The starting design was a 119-residue nanobody (VHH) directed at an acetyltransferase from Neisseriaceae. All structures and outcomes described here were predicted computationally, and none has been tested by experiment.

Target sequence: MQTRIIPLAACPRHIEQLALALHAEWQDFAPWSEMEKIRAYYARCLDGGSLPLAWLAVDGENRLLGSAALKRHDIAELPQYEYWLGDVFVLPEARGRGVGARLIEYALQQAREMALPELYLYTPDVQAVYAKYGWREIETRRHNGEIVSVMRLRLGGREGEAV

Starting design: EVQLVESGGGVVQPGGSLRLSCAASGFTISKHAMSWVRQAPGKGPEWVSSIYKQGNIAMYADSVKGRFTISRDNSKNTLYLQMNSLRPEDTALYYCAKDLGGFDGWYRSSQGTLVTVSS

Predicted starting complex, target first:
Amino acid sequence: MQTRIIPLAACPRHIEQLALALHAEWQDFAPWSEMEKIRAYYARCLDGGSLPLAWLAVDGENRLLGSAALKRHDIAELPQYEYWLGDVFVLPEARGRGVGARLIEYALQQAREMALPELYLYTPDVQAVYAKYGWREIETRRHNGEIVSVMRLRLGGREGEAV
Amino acid sequence: EVQLVESGGGVVQPGGSLRLSCAASGFTISKHAMSWVRQAPGKGPEWVSSIYKQGNIAMYADSVKGRFTISRDNSKNTLYLQMNSLRPEDTALYYCAKDLGGFDGWYRSSQGTLVTVSS
């Protein structure tokens, strides 16, 4: 059961299955409440030259296991935080097998290759997962009707530059 | 404190039925996707079924489609799994689980309820 991470653009036929799964689980959040909006979002991820960019986890039979994205301004009210890890999702049948960790690690490698200075995310309930990668909470706020932690990971050598 | 307490397991012959219950406390089940997960001896966890927030949308593993029905009673904060036409391969420890917003994992009780299907 080999998990491979591929760009969404390498397998756009998975967009419909992915959109249905996200809608079924996240439809009470505005970005995921309408199938046409979800499809349009992933169509923008196919550009390949700019954010947003999305990746899929697939198995050895090319079945969809999960996805993640790098994107700009995931919380519009926080324009000072430019680059975000978001949309981390593992299909229910694929959970508990380390797929999420593979997606996070791949997205981090991509962010470093793109020379992003830092990477934000928000989460209501899995702060400890991201803390293991070095994300640290920088504020809490209400977003989409729930309290979330906004977390930051510094990339590159910025923390040591003033020595 | 979040707690999930499963019940309703037992020994049943092939073709029989059982109804599992999961009483939740410390959170409101209507605000989360809820799942049943099972683990046979010597195997890893296997997703069985999920029911999504507020809706009647349910999903099932292919191995149980048409035989199992997930449901919940939000007024009792309780999740159910009706299991019909049971087979020996359904023998497992069954857990109810709170989904973590689509993340790779579940919060679940360490206890579970054992279902044994044997003649």
């Amino acid at each position: 059961m080999q998990t491979r991470i591929i760009p969404l653009a390498a397998c756009p036929r998975h967009i419909e299955q992915l959109a249905l799964a996200l809608h079924a689980e996240w439809q009470d959040f505005a970005p995921w409440s309408e199938m046409e909006k979800i499809r349009a979002y992933y169509a923008r991820c196919l550009d390949g030259g700019s954010l947003p960019l999305a990746w899929l986890a697939v198995d050895g039979e090319n079945r969809l296991l999960g996805s993640a994205a790098l994107k700009r301004h995931d919380i519009a009210e926080l324009p000072q935080y430019e680059y975000w890890l978001g949309d981390v999702f593992v299909l229910p049948e694929a959970r508990g097998r380390g797929v999420g960790a593979r997606l996070i690690e791949y997205a981090l490698q991509q962010a470093r290759e793109m020379a992003l200075p830092e990477l934000y995310l928000y989460t209501p309930d899995v702060q400890a997962v991201y803390a293991k990668y070095g994300w640290r909470e920088i504020e809490t706020r209400r977003h989409n009707g729930e309290i979330v932690s906004v977390m930051r990971l510094r990339l590159g050598g910025r923390e040591g530059e003033a020595v | 404190e979040v707690q999930l307490v499963e019940s309703g397991g037992g020994v049943v012959q092939p073709g029989g039925s059982l109804r599992l219950s999961c009483a939740a406390s410390g959170f409101t089940i209507s605000k989360h996707a809820m799942s049943w997960v099972r683990q046979a001896p010597g195997k890893g966890p296997e997703w069985v079924s999920s029911i999504y927030k507020q809706g009647n949308i349910a999903m099932y593993a292919d191995s149980v489609k048409g035989r199992f029905t997930i449901s919940r009673d939000n007024s009792k904060n309780t999740l159910y799994l009706q299991m019909n036409s049971l087979r020996p391969e359904d023998t497992a420890l069954y857990y109810c689980a709170k989904d973590l917003g689509g993340f790779d994992g579940w919060y679940r009780s360490s206890q579970g309820t054992l279902v044994t299907v044997s003649s």

Residues are numbered sequentially along each chain, not by an antibody scheme. The binder's CDR3 loop laid F103 against target V88, I104, V126 and V129, while its D104 hydrogen-bonded to the backbone of target G96, G98, V99 and G100. Binder D99 and W106 both met target R95. Outside this loop, binder W47 rested on target P92 and E93, binder A33 and Y52 lay against target E25, and binder K53 formed a salt bridge with target D28.

## D99K

The binder carrying D99K was predicted to bind far less well than its parent, the best design up to that point. Binder D99 had formed a salt bridge with target R95 while lying near the like-charged E25. The variant could not be placed reliably on the target, possibly because lysine repelled R95.

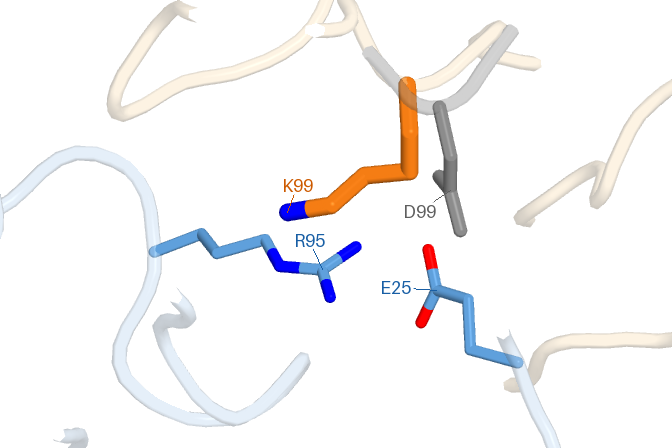
D99K laid onto the parent's pose, with the old side chain in gray, the new one in orange, and target E25 and R95 in blue. The close-ups each come from a single predicted structure, whose polar contacts are dashed; the text follows the consensus of the predictions, so the two can differ.

## F103W

With F103W in the binder, predicted affinity rose sharply. Tryptophan kept the contacts with target V88, I104, V126 and V129 and the backbone hydrogen bond to R95, and also reached target G100. Nearby, binder L100 gained contact with target D125, and binder D104 engaged target G96 and V99 more closely. The larger ring probably filled this hydrophobic pocket better. This variant became the parent.

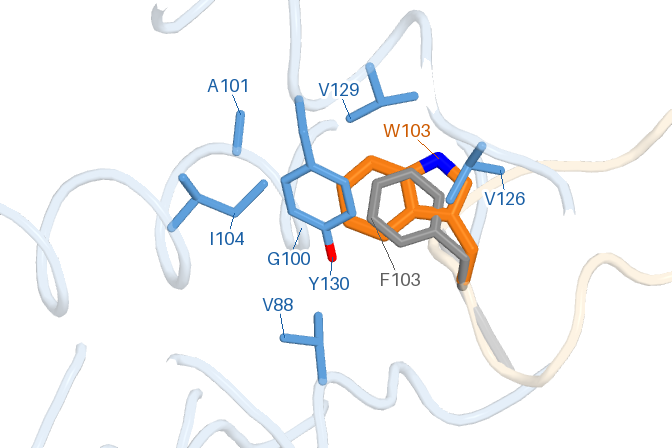
F103W among target V88, G100, I104, V126, V129 and Y130.

## G102M

Modelled binding with G102M worsened greatly. Binder G102 had made a backbone-to-backbone hydrogen bond with target V90, whereas the methionine variant had no dependable binding mode. Such a close approach of two main chains may leave no room for a side chain.

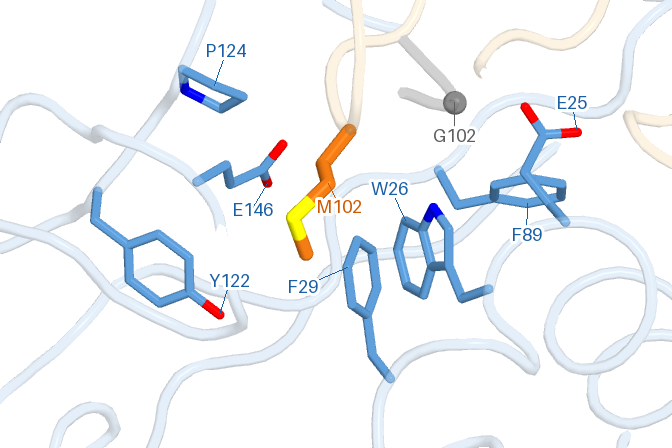
G102M laid onto the parent's pose, near target E25, W26, F29 and F89.

## W103P

Taken alone, W103P was expected to bind much less tightly than the parent. Tryptophan had occupied the hydrophobic pocket and bonded through its backbone to target R95, and no convincing complex emerged without it. Proline is much smaller, lacks an amide hydrogen and constrains the backbone, any of which could have contributed.

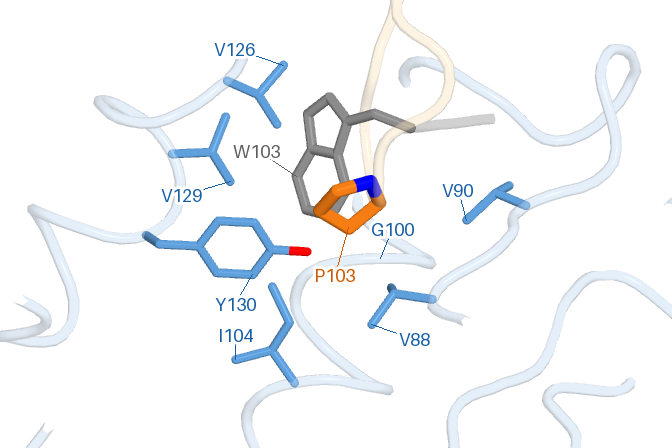
W103P with target V88, V90, I104, V126 and V129.

## D104E

When D104E was introduced into the parent, computed binding declined steeply. Binder D104 had hydrogen-bonded to the backbone of target G96, G98, V99 and G100, but glutamate left the binder's placement uncertain. Glycine-rich loops often cradle an anion with their backbone amides. Since the charge was unchanged, the extra methylene probably pushed the carboxylate out of register.

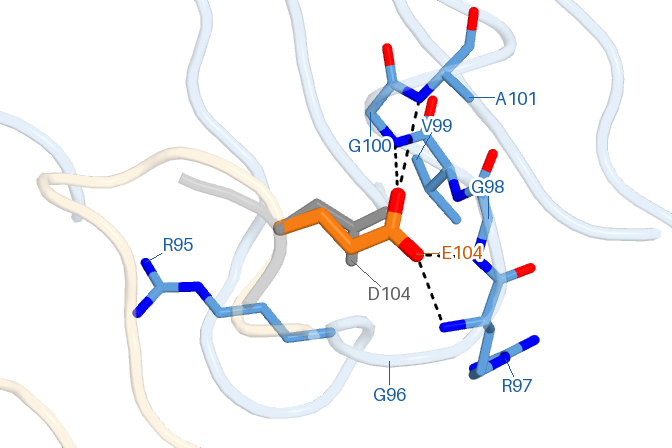
D104E beside the target segment from R95 to A101.

## K53F

The binder carrying K53F underperformed the parent in predicted binding. Phenylalanine still touched target D28 but could not form lysine's salt bridge with it. Binder Y52 gained a hydrogen bond to target E25, which apparently did not make up for the lost charge pair on this acidic patch.

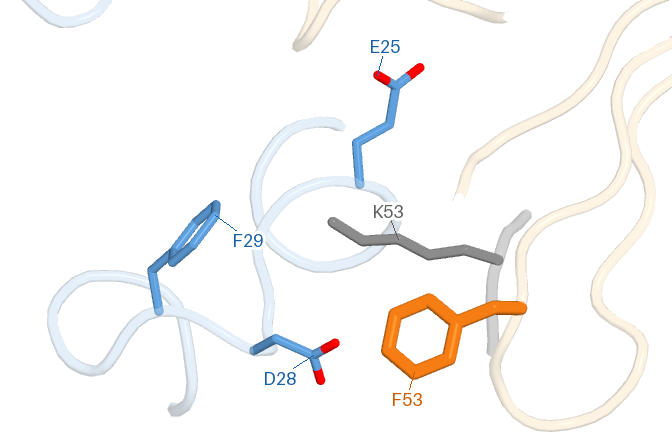
K53F with target E25, D28 and F29.

## S50D

Once the binder carried S50D, its expected affinity fell a long way. Binder S50 had only grazed target P92, and the variant gave no trustworthy pose, so the contacts explain little. One possibility is that aspartate was costly to bury beside the nonpolar proline ring.

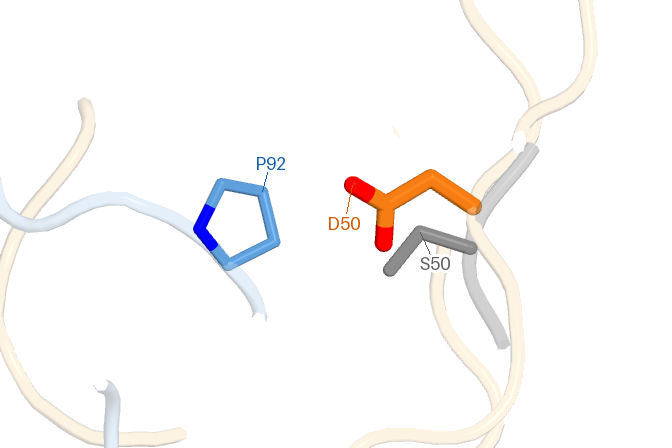
S50D next to target P92.

## L100N

Predicted binding with L100N became much weaker. Binder L100 had lain against target D125 and V126, and with asparagine the complex was no longer well defined. The two side chains are similar in size, which suggests that leucine's nonpolar surface mattered.

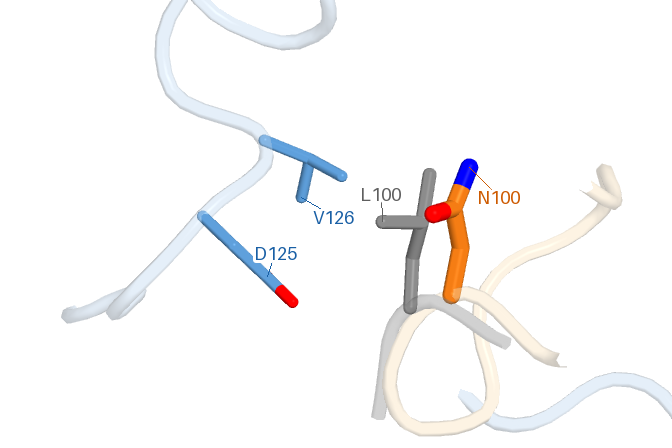
L100N with target D125 and V126.

## L100P

On its own, L100P was modelled as binding far less tightly than the parent. Proline only brushed target D125 and V126, although binder W106 gained contact with target P92. The short ring probably lacked leucine's reach and may also have strained the loop.

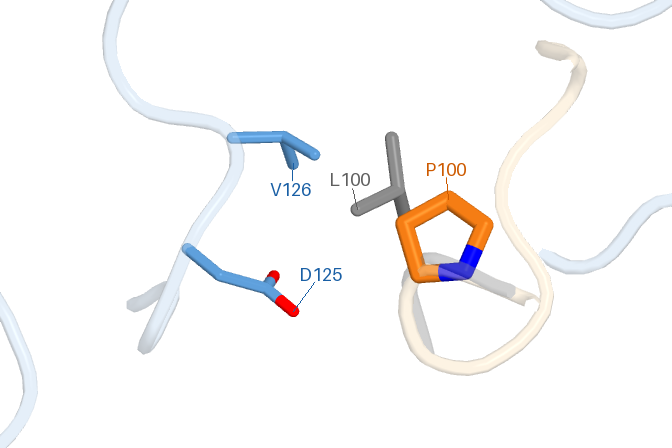
L100P beside target D125 and V126.

## L100H

When L100H was placed in the parent, predicted binding declined. Histidine stayed against target D125 and V126 and added a hydrogen bond to D125, but binder D104 lost its backbone-to-backbone bond with target G96. The retained packing may explain why this edit cost less than asparagine or proline.

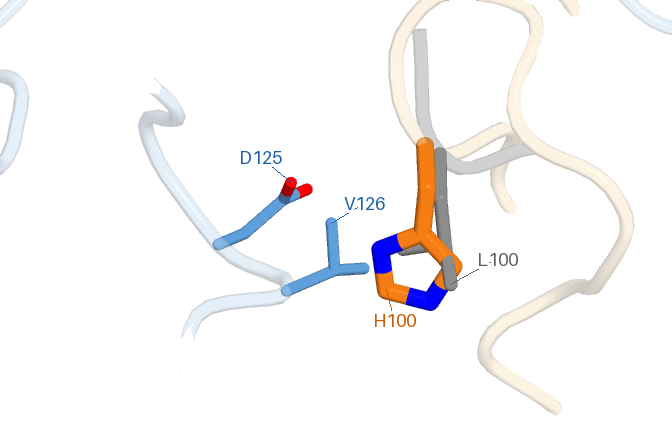
L100H next to target D125 and V126.

## L100R

The binder carrying L100R fell far short of the parent in computed binding. Arginine could in principle have paired with target D125, yet no reliable arrangement replaced leucine's contacts with D125 and V126. As with the other edits here, a nonpolar side chain of leucine's length seemed the better fit.

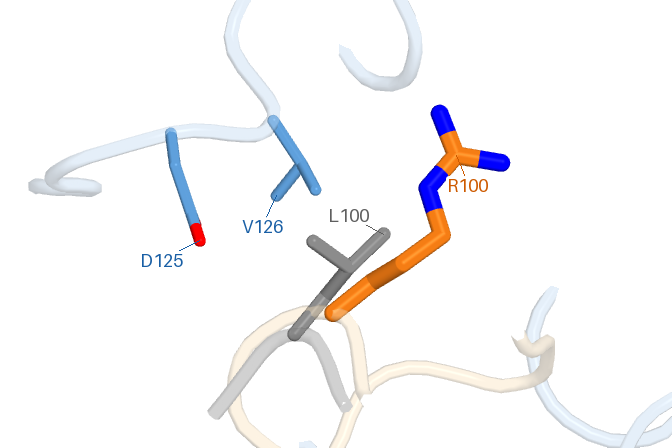
L100R near target D125 and V126.

## D99E

With D99E in the binder, predicted affinity fell. Glutamate kept the salt bridge to target R95 and no longer sat close to target E25, while binder D104 gained contact with target G98. These changes look favorable and do not explain the loss.

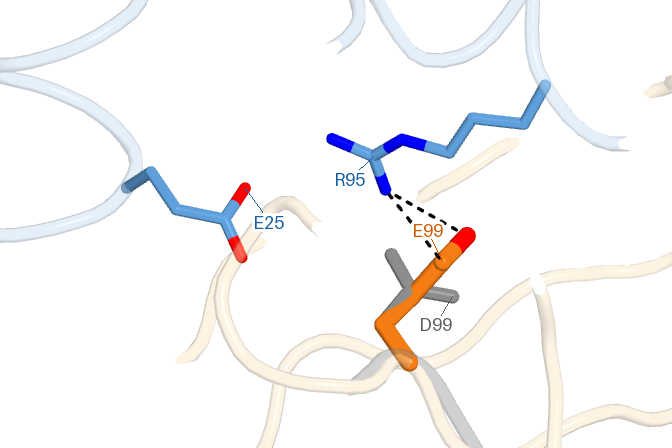
D99E with target E25 and R95.

## G102F

Binding with G102F was predicted to worsen severely. The parent's glycine had bonded to the backbone of target V90, but the variant found no clear position on the target. Together with G102M, this suggested that the site could not take bulk, or needed a backbone shape that favors glycine.

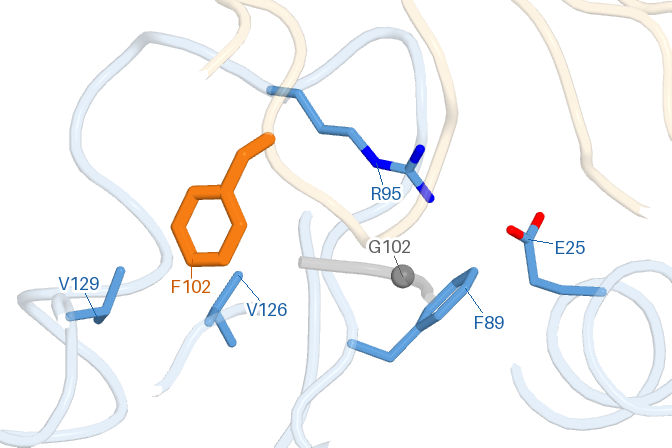
G102F laid onto the parent's pose, among target E25, F89, R95, V126 and V129.

## G101H

Taken alone, G101H was expected to bind more tightly than the parent. Histidine preserved glycine's backbone hydrogen bond to target W26, lay against target F29, P124, D125 and E146, and hydrogen-bonded to the last two. Binder D104 also gained contact with target G98. A ring that is both aromatic and polar plausibly suited this partly nonpolar, partly acidic surface. The variant, now G101H+F103W, became the parent.

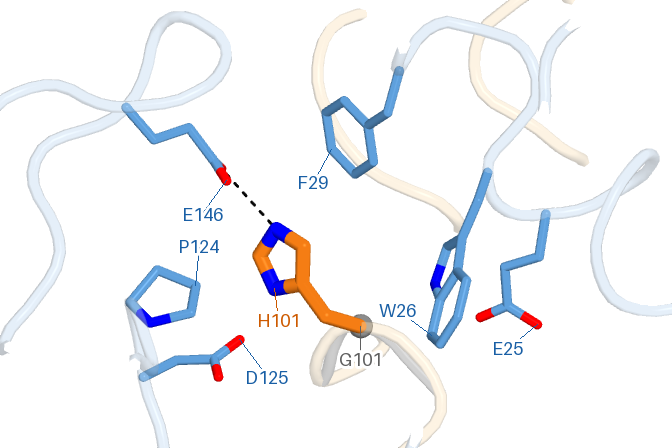
G101H among target W26, F29, P124, D125 and E146.

## W106L

When W106L was introduced, modelled binding dropped sharply. Leucine still touched target R95, and new contacts appeared between binder Y52 and target P92 and between binder K53 and target E25, so the contacts alone do not account for the drop. A broad aromatic face may engage arginine's guanidinium group in a way that leucine cannot.

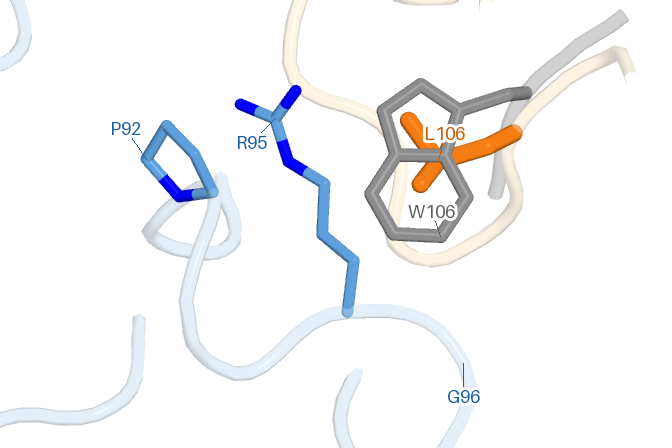
W106L with target P92, R95 and G96.

## A33L

The binder carrying A33L outperformed the parent in predicted binding. In this parent, alanine had no consistent contact with the target, whereas leucine reached target E25 and P92, probably filling a gap. Binder K53 gained a hydrogen bond to the backbone of target E25 and binder W106 met target G96, although binder D99 lost its salt bridge with target R95. The edit was kept.

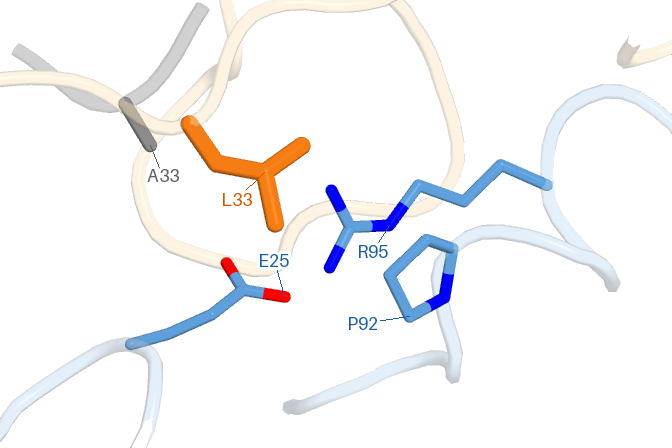
A33L with target E25, P92 and R95.

## The resulting design and the target's preferences

The best design was A33L+G101H+F103W. It was predicted to bind far better than the starting design, and its interface was modelled with confidence.

Final design: EVQLVESGGGVVQPGGSLRLSCAASGFTISKHLMSWVRQAPGKGPEWVSSIYKQGNIAMYADSVKGRFTISRDNSKNTLYLQMNSLRPEDTALYYCAKDLHGWDGWYRSSQGTLVTVSS

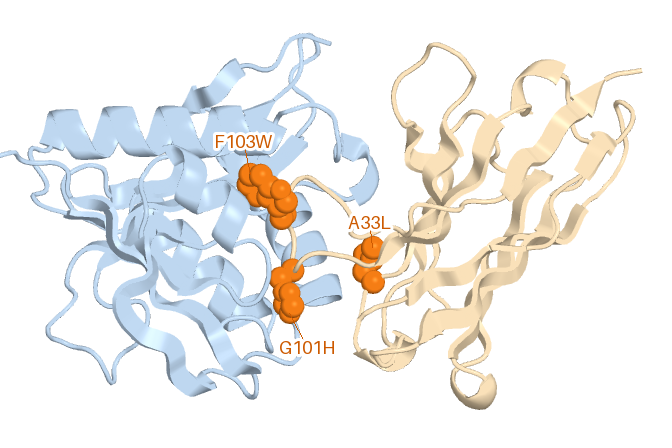
The whole final complex, with the target in pale blue, the binder in pale orange, and the side chains that differ from the start as orange spheres.

The predictions favor an interface carried mainly by CDR3. At its center, binder W103 fills the pocket formed by target V88, I104, V126 and V129, and the short carboxylate of binder D104 meets the target backbone from G96 to G100. Around these, the favored binder residues are leucine at 100 against target D125 and V126, histidine at 101 toward target D125 and E146, glycine at 102, and tryptophan at 106 against target R95. Outside the loop, they are leucine at 33 to reach target E25 and P92, and lysine at 53 to pair with target D28. Aspartate was the best residue tried at binder position 99, though its salt bridge was absent from the final design.

The predictions disfavor bulk at binder position 102, proline at 100 or 103, polar or charged replacements at 100, a longer acid at 99 or 104, lysine at 99 and aspartate at 50. They also argue against giving up the charge at 53 or the aromatic ring at 106. Each predicted gain came from a larger side chain that reached more of the target while leaving most neighboring contacts in place.